Student: How does a nanobody grip a row of strands where greasy side chains, charged groups and backbone hydrogen-bonding sites lie side by side? That is the problem posed by this T9SS type A sorting domain-containing protein from a Chitinophagaceae bacterium.

The target sequence is: MFGDAVLWQVYPNPSPGKFNLIYQLNSGEKLIASLYDAKGSLVKEYRISANGFLQKLNIDVSANNYASGMYLLKVNAAGNQQSFKMYKQ

The starting nanobody is: QVQLVESGGGLVQAGGSLRLACIASGRTSSINLMAWFRQAPGKEREFVAAILLSSGVAYYGESVKGRFTISRDNAKNTVYLQMNRLKPEDTAVYFCAAEDPDYDSYYGGDIYFFWGQGTQVTVSS

Tutor: All structures and binding effects here are computed, not measured. Numbering is sequential along each chain, with no antibody scheme. Initially, the binder's CDR1 and CDR2 loops cover target Leu7, Gln9, Tyr11 and Ile22, while CDR3 lies along the strand around target Lys56.

Student: What does Ala58Leu in CDR2 do in the first round?

Tutor: It is expected to hurt. Alanine only grazes target Leu7, and the leucine variant has no reliable pose. There may be little room for a larger side chain. The starting design remains the template, our running best.

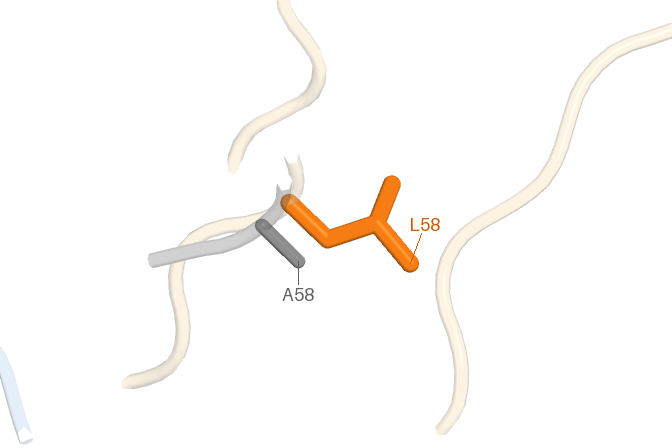
Ala58Leu is shown with the old side chain gray and the new one orange; target residues, blue in close-ups, are too distant to appear here. Dashes in these pictures mark polar contacts in a single prediction; the text counts only contacts that most of the models share.

Student: And Asp104Tyr in CDR3?

Tutor: That variant is expected to be a weaker binder. The aspartate rests against target Leu57 and Asn58 and hydrogen-bonds to the latter's backbone. A bulky ring probably cannot reproduce this, though its placement is uncertain.

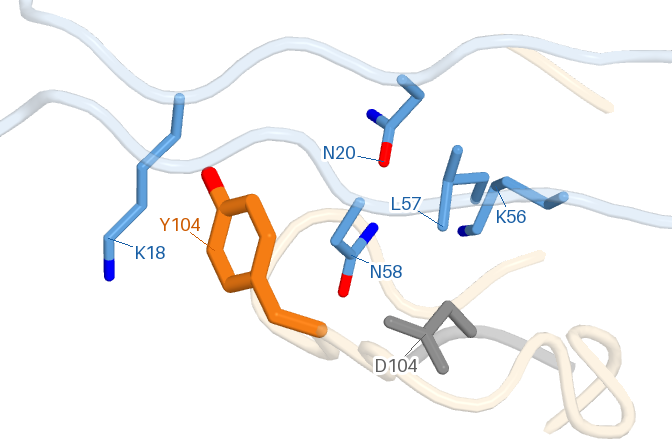
Asp104Tyr is overlaid on the earlier pose beside target Lys18, Asn20, Lys56, Leu57 and Asn58.

Student: What about Val57Ile in CDR2?

Tutor: Predicted affinity is about the same, so the template stays. Valine contacts target Gln9. Isoleucine adds just one carbon, but no dependable pose shows where it goes.

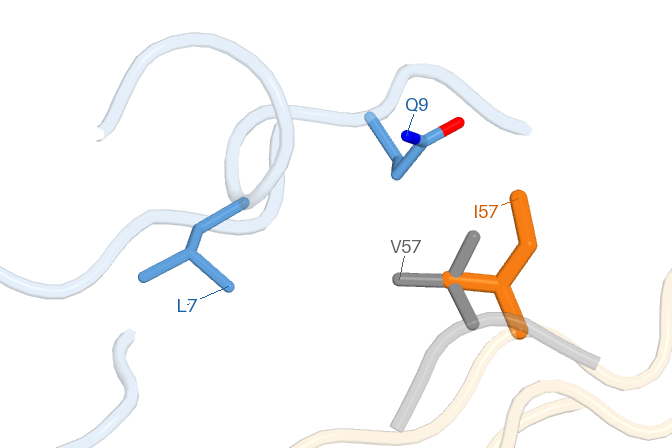
Val57Ile appears with target Leu7 and Gln9.

Student: How does Asn32Tyr + Val57Ile + Asp102Lys + Phe113Tyr fare?

Tutor: It is expected to be a far stronger binder and becomes the template. In CDR1, Tyr32 keeps asparagine's contact with target Tyr11 and adds Pro12, both good partners for an aromatic ring. Binder Ile57 still meets target Gln9. In CDR3, Lys102 only brushes target Asn58, Tyr113 has no steady contact, and the unchanged Asp104 gains packing against target Lys56. Tyr32 is a plausible contributor, but the four mutations share the credit.

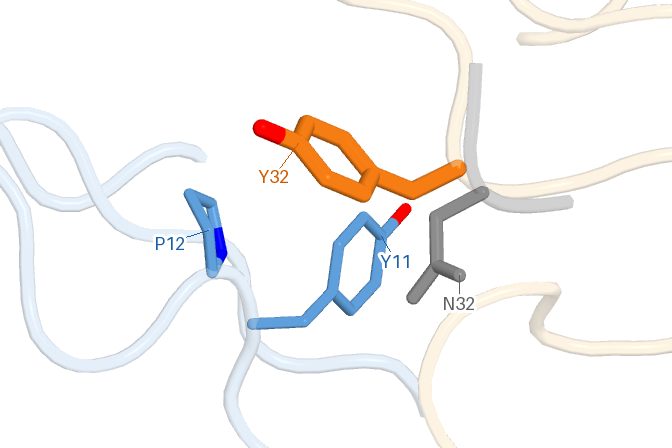
Asn32Tyr appears with target Tyr11 and Pro12.

Student: What happens with Asp104Glu?

Tutor: It is computed to be highly unfavorable. Glutamate still touches target Asn58 but loses the hydrogen bond to its backbone and approaches the negative target Asp60. Binder Asp100 and Tyr103 also lose their backbone hydrogen bonds to target Lys56. The extra carbon seems to disturb this arrangement of CDR3.

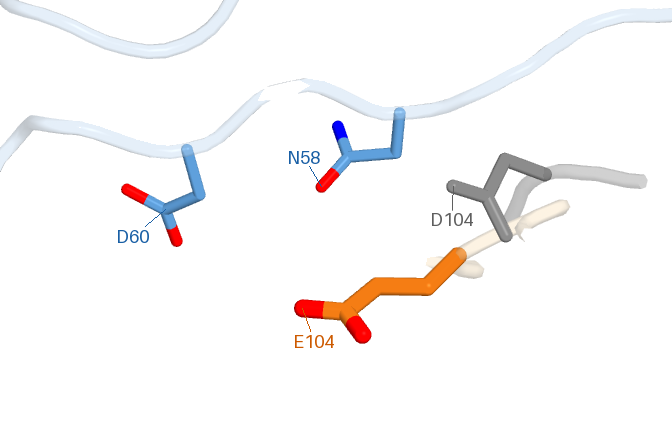
Asp104Glu is shown near target Asn58 and Asp60, with the old binder laid onto the new pose.

Student: And Leu52Phe + Tyr59Phe + Ile111Val?

Tutor: This set underperforms badly in silico, and the pose shifts. In CDR2, Phe52 keeps leucine's partners, but Phe59, lacking a hydroxyl, loses the hydrogen bond to target Leu7's backbone, along with packing against Ile22 and Leu54. In CDR3, Val111 gains contacts, including a backbone bond to target Leu54, which apparently do not compensate.

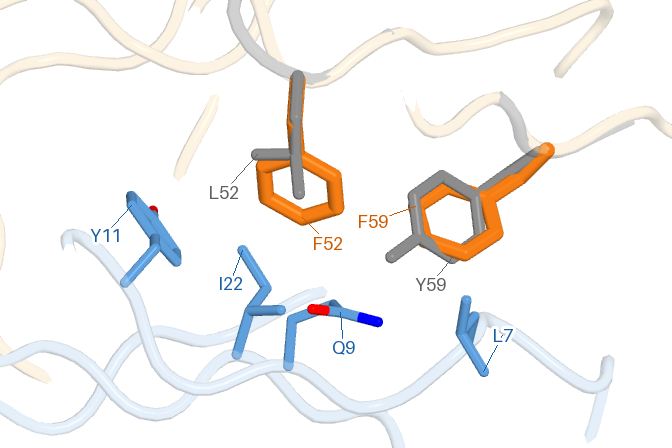
Tyr59Phe and Leu52Phe appear with target Leu7, Gln9, Tyr11 and Ile22, with the old binder laid onto the new pose.

Student: What does Tyr32Phe do?

Tutor: It is expected to reduce affinity. Either ring lies against target Tyr11 and Pro12, and binder Pro101 even gains a backbone hydrogen bond to target Asn58. The contacts do not explain the loss.

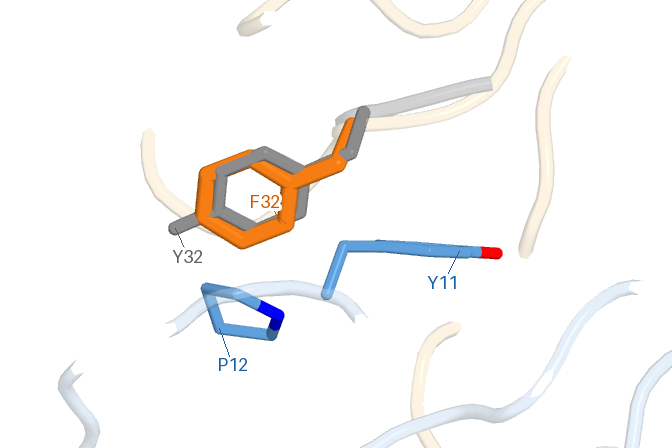
Tyr32Phe is drawn beside target Tyr11 and Pro12.

Student: What comes of Ser55Tyr + Asp104Glu + Tyr112Gly?

Tutor: The combination is expected to enhance affinity and becomes the template. In CDR2, Ser55 has no steady partner, whereas Tyr55 reaches target Gln9 and Tyr11 and hydrogen-bonds to the backbone of Val10. Binder Glu104 only skims target Lys18 and Asn58, and Gly112 gives up a faint touch on target Leu54. The pose shifts, moving binder Ser105's backbone pairing from target Lys56 to Asn58. Since Asp104Glu alone is predicted to hurt, its companions probably offset or accommodate it.

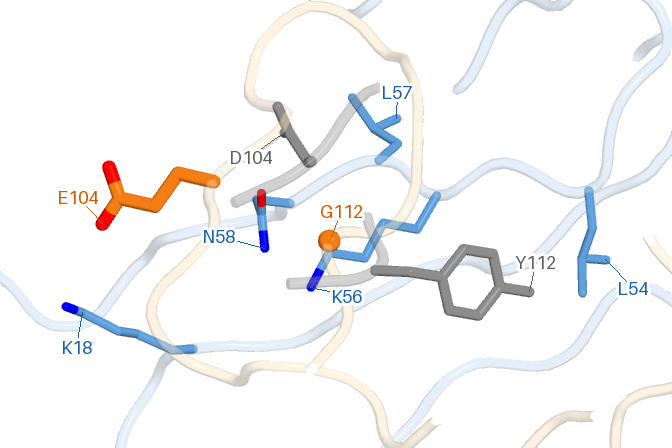
Asp104Glu and Tyr112Gly appear with target Lys18, Leu54, Lys56, Leu57 and Asn58.

Student: And Tyr32Phe on this template?

Tutor: Here it is computed to be roughly neutral, and Tyr32 stays. Packing against target Tyr11 and Pro12 persists, while CDR3 loses some backbone hydrogen bonds and binder Glu99 gains contact with target Lys56. The hydroxyl's value seems to depend on the surrounding design.

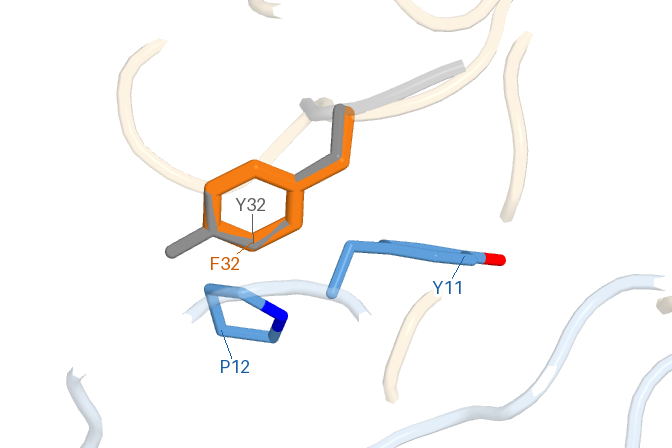
Tyr32Phe is shown against target Tyr11 and Pro12.

Student: How about Tyr32Val + Ala58Val + Glu99Gln?

Tutor: That is expected to be a much weaker binder, with no trustworthy pose. In the template's CDR3, Glu99 hydrogen-bonds to target Tyr11 and forms a salt bridge with Lys56. Glutamine removes that charge, Val32 removes a ring, and Val58 adds bulk near target Leu7. Any of these could contribute.

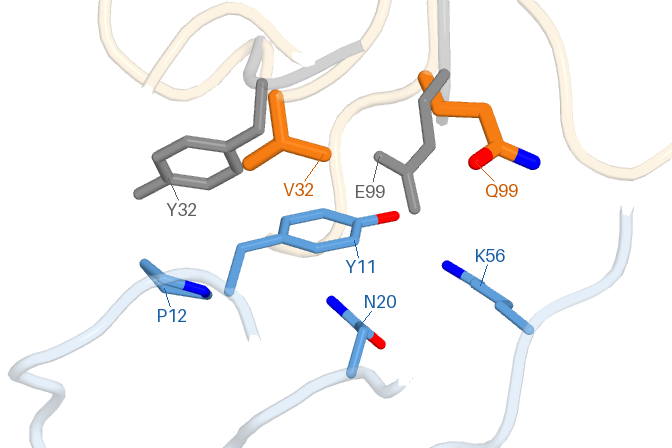
Glu99Gln and Tyr32Val are overlaid on the earlier pose with target Tyr11, Pro12, Asn20 and Lys56.

Student: What about Ala50Gly + Tyr59Met + Tyr103Asp + Tyr106Arg?

Tutor: Together they are expected to hurt greatly. Binder Met59 keeps target Ile22 but loses Leu7 and Leu54. Arg106 lacks tyrosine's hydrogen bond to target Asp60 and, despite its charge, forms no salt bridge. Gly50 loses a marginal contact with target Leu54, while Asp103 retains the backbone bond to target Lys56. The lost rings at 59 and 106 are suspects, but neither is isolated here.

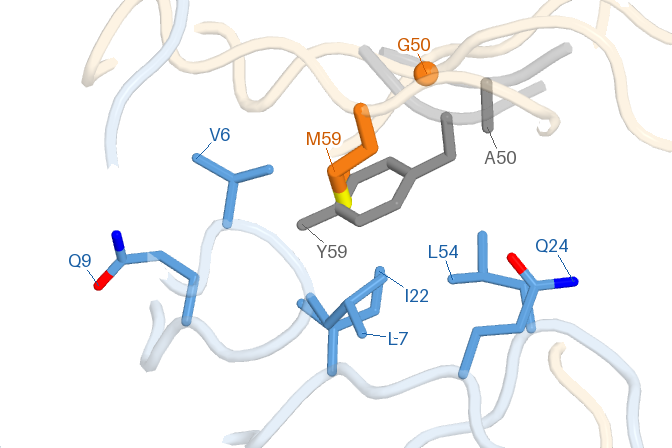
Tyr59Met and Ala50Gly appear with target residues including Leu7, Gln9, Ile22 and Leu54.

Student: What does Tyr113Phe do?

Tutor: This reversion is computed to be unfavorable. Tyrosine's light touch on target Leu54 disappears, as does packing of binder Tyr106 against target Asn58 and binder Ile111 against target Ile22. The hydroxyl may help position CDR3 indirectly.

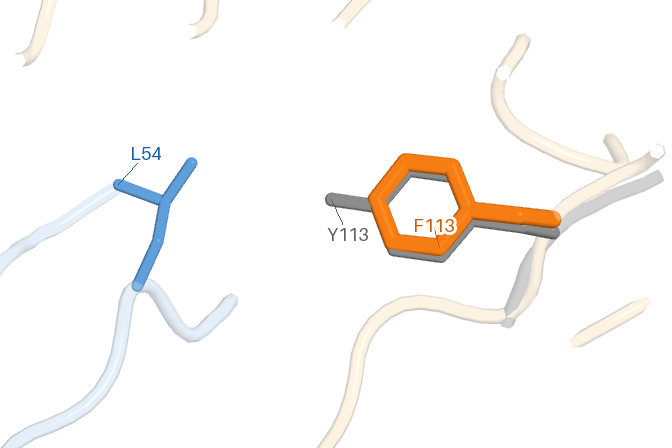
Tyr113Phe is drawn with target Leu54.

Student: And Tyr103Glu?

Tutor: It performs about like the template in silico and is not kept. Both residues bond to target Lys56 through their backbone, which may explain why such different side chains are tolerated.

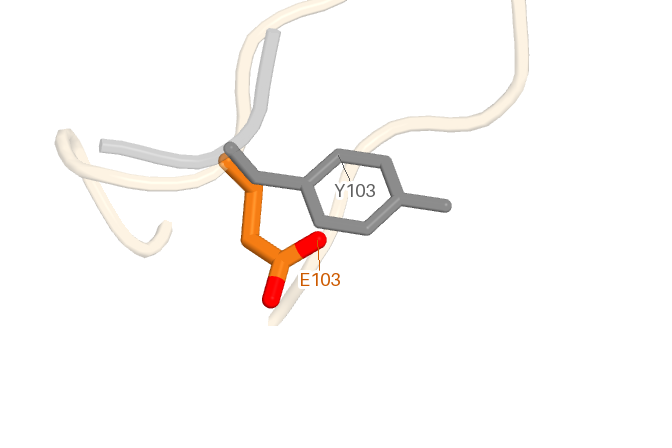
Tyr103Glu is shown with no target residue near enough to draw.

Student: How does Tyr32Asp fare?

Tutor: It is expected to reduce affinity sharply, and no reliable pose emerges. A short, charged side chain is probably a poor substitute for a ring against target Tyr11 and Pro12. That fits phenylalanine's milder effects.

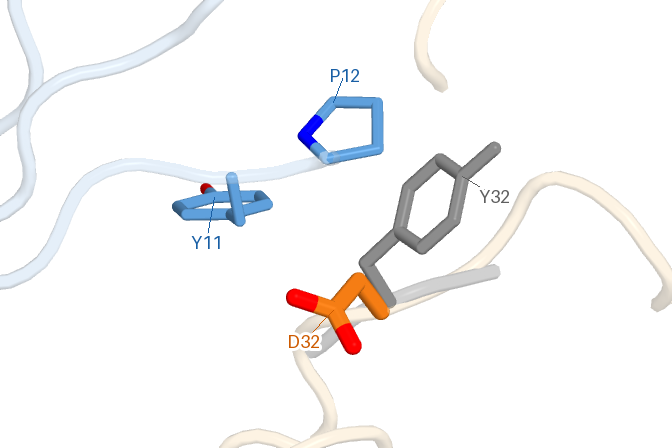
Tyr32Asp is overlaid on the earlier pose beside target Tyr11 and Pro12.

Student: What of Ala50Val + Asp100Gln + Ser105Thr + Tyr106Met?

Tutor: This round is computed to be strongly unfavorable. Binder Val50 gains packing against target Leu54, and Gln100 stays marginal. However, Thr105 loses serine's backbone bonds to target Asn58, and Met106 loses the bond to target Asp60. Packing against target Ile22 and Gln9 also thins, suggesting a disturbance beyond CDR3.

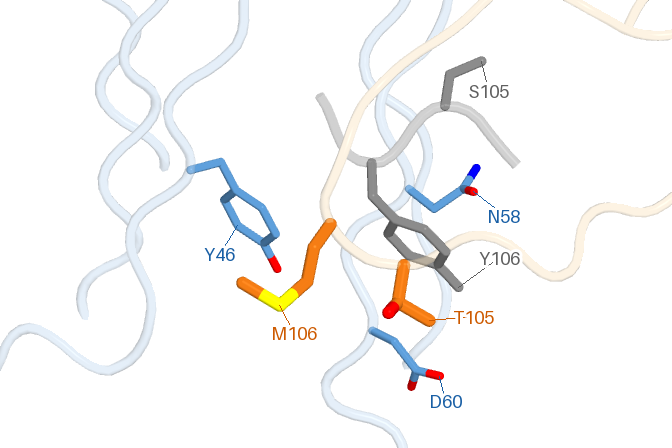
Ser105Thr and Tyr106Met appear with target Tyr46, Asn58 and Asp60, with the old binder laid onto the new pose.

Student: And Tyr106Asn?

Tutor: It outperforms the template in silico and replaces it. Tyrosine's contacts with target Asn58 and Asp60 vanish, and asparagine makes no lasting ones. Binder Leu52 gains target Ile22, but Ile111 loses it, and binder Glu104 nears the like-charged target Asp60. These contacts do not readily explain the gain. It does suggest that losing Tyr106 is not enough to explain the earlier setbacks.

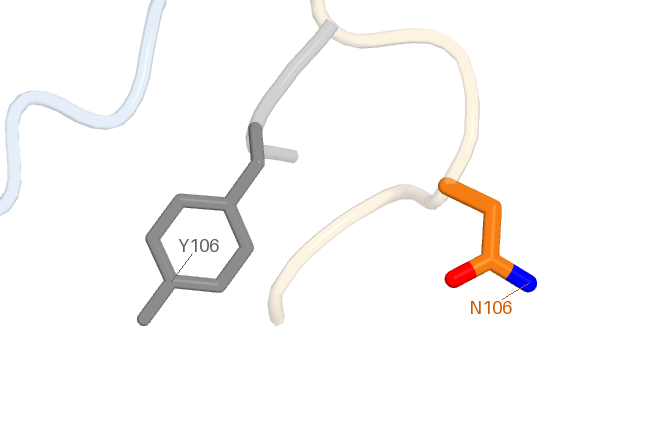
Tyr106Asn is shown with the old binder laid onto the new pose and no target residue within drawing range.

Student: What happens with Tyr55Ser + Ala58Thr + Tyr103Ile?

Tutor: The variant is expected to be a far weaker binder. Ser55 gives up target Gln9 and the hydrogen bond to Val10's backbone, and Thr58 loses a slight contact with target Leu7. Ile103 makes a backbone bond to target Lys56. This fits a useful role for binder Tyr55, although position 58 could also be responsible.

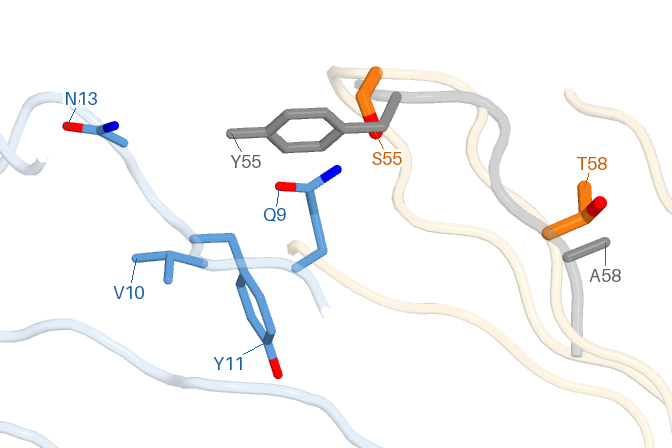
Tyr55Ser and Ala58Thr appear with target Gln9, Val10, Tyr11 and Asn13.

Student: How about Leu33Val + Tyr55Phe + Gly109Asp + Tyr113Asn?

Tutor: It underperforms by a wide margin in silico. In CDR1, residue 33 trades target Ile22 for Tyr11. Binder Phe55 keeps target Gln9 but has no hydroxyl for Val10. In CDR3, Asp109 loses glycine's backbone pairing with target Lys56, and Asn113 no longer grazes target Leu54. The lost hydrogen bonds may matter, but the effects cannot be separated.

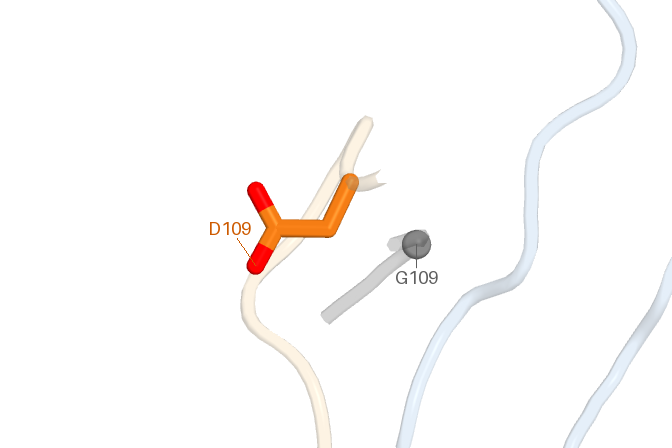
Gly109Asp is shown with the old binder laid onto the new pose and no target residue close enough to draw.

Student: And Asp100Met + Glu104Leu + Gly109Arg?

Tutor: These are expected to hurt severely, leaving the pose unresolved. In the template, Asp100 barely reaches target Lys56, Glu104 forms a salt bridge with target Lys18, and Gly109 pairs with target Lys56's backbone. Leucine cannot make that bridge, and replacing two acids while adding arginine plausibly suits these lysines poorly.

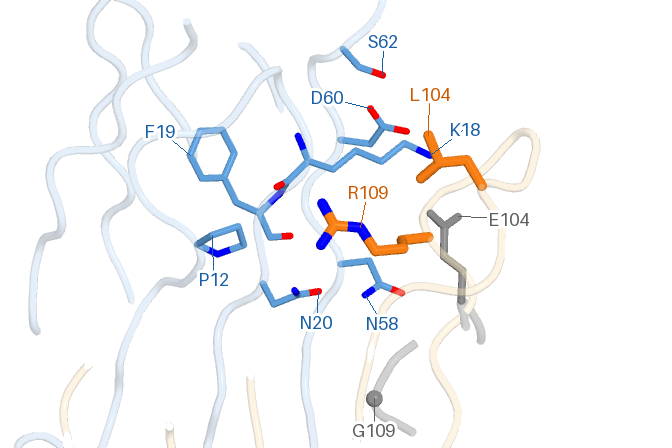
Gly109Arg and Glu104Leu are overlaid on the earlier pose with target residues including Lys18, Asn20, Asn58 and Asp60.

Student: Which design comes out best overall?

Tutor: The template carrying Asn32Tyr + Ser55Tyr + Val57Ile + Asp102Lys + Asp104Glu + Tyr106Asn + Tyr112Gly + Phe113Tyr. It is expected to be a far stronger binder than the start, and its interface is confidently predicted.

Its sequence is: QVQLVESGGGLVQAGGSLRLACIASGRTSSIYLMAWFRQAPGKEREFVAAILLSYGIAYYGESVKGRFTISRDNAKNTVYLQMNRLKPEDTAVYFCAAEDPKYESNYGGDIGYFWGQGTQVTVSS

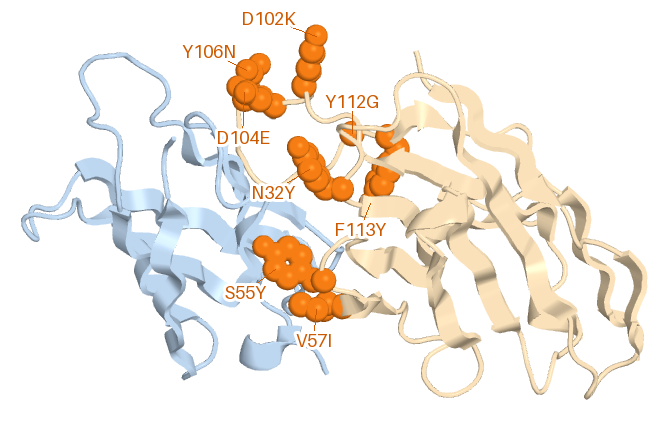
The whole final complex shows the target in pale blue and the binder in pale orange, with side chains that differ from the start as orange spheres.

Student: So what does this target want from a binder?

Tutor: The predictions favor an aromatic ring at binder position 32, preferably tyrosine, against target Tyr11 and Pro12. They also favor tyrosines at 55 and 59, which combine packing with hydrogen bonds to the target backbone, although that evidence comes from combined mutations. Binder Leu33, Leu52, Ile57 and Ile111 supply hydrophobic packing around them.

In CDR3, the favored model pairs Glu99 with target Lys56 and Glu104 with target Lys18, while Gly109 bonds backbone to backbone. Position 104 depends on context, since glutamate alone fares much worse than aspartate in an earlier template. Asn106 and Tyr113 are preferred despite little direct contact, and position 103 tolerates glutamate.

The predictions argue against aspartate at 32 and bulk at 58 or 104 and, less directly, against removing the hydroxyls at 55 and 59 or the acids that face the target's lysines.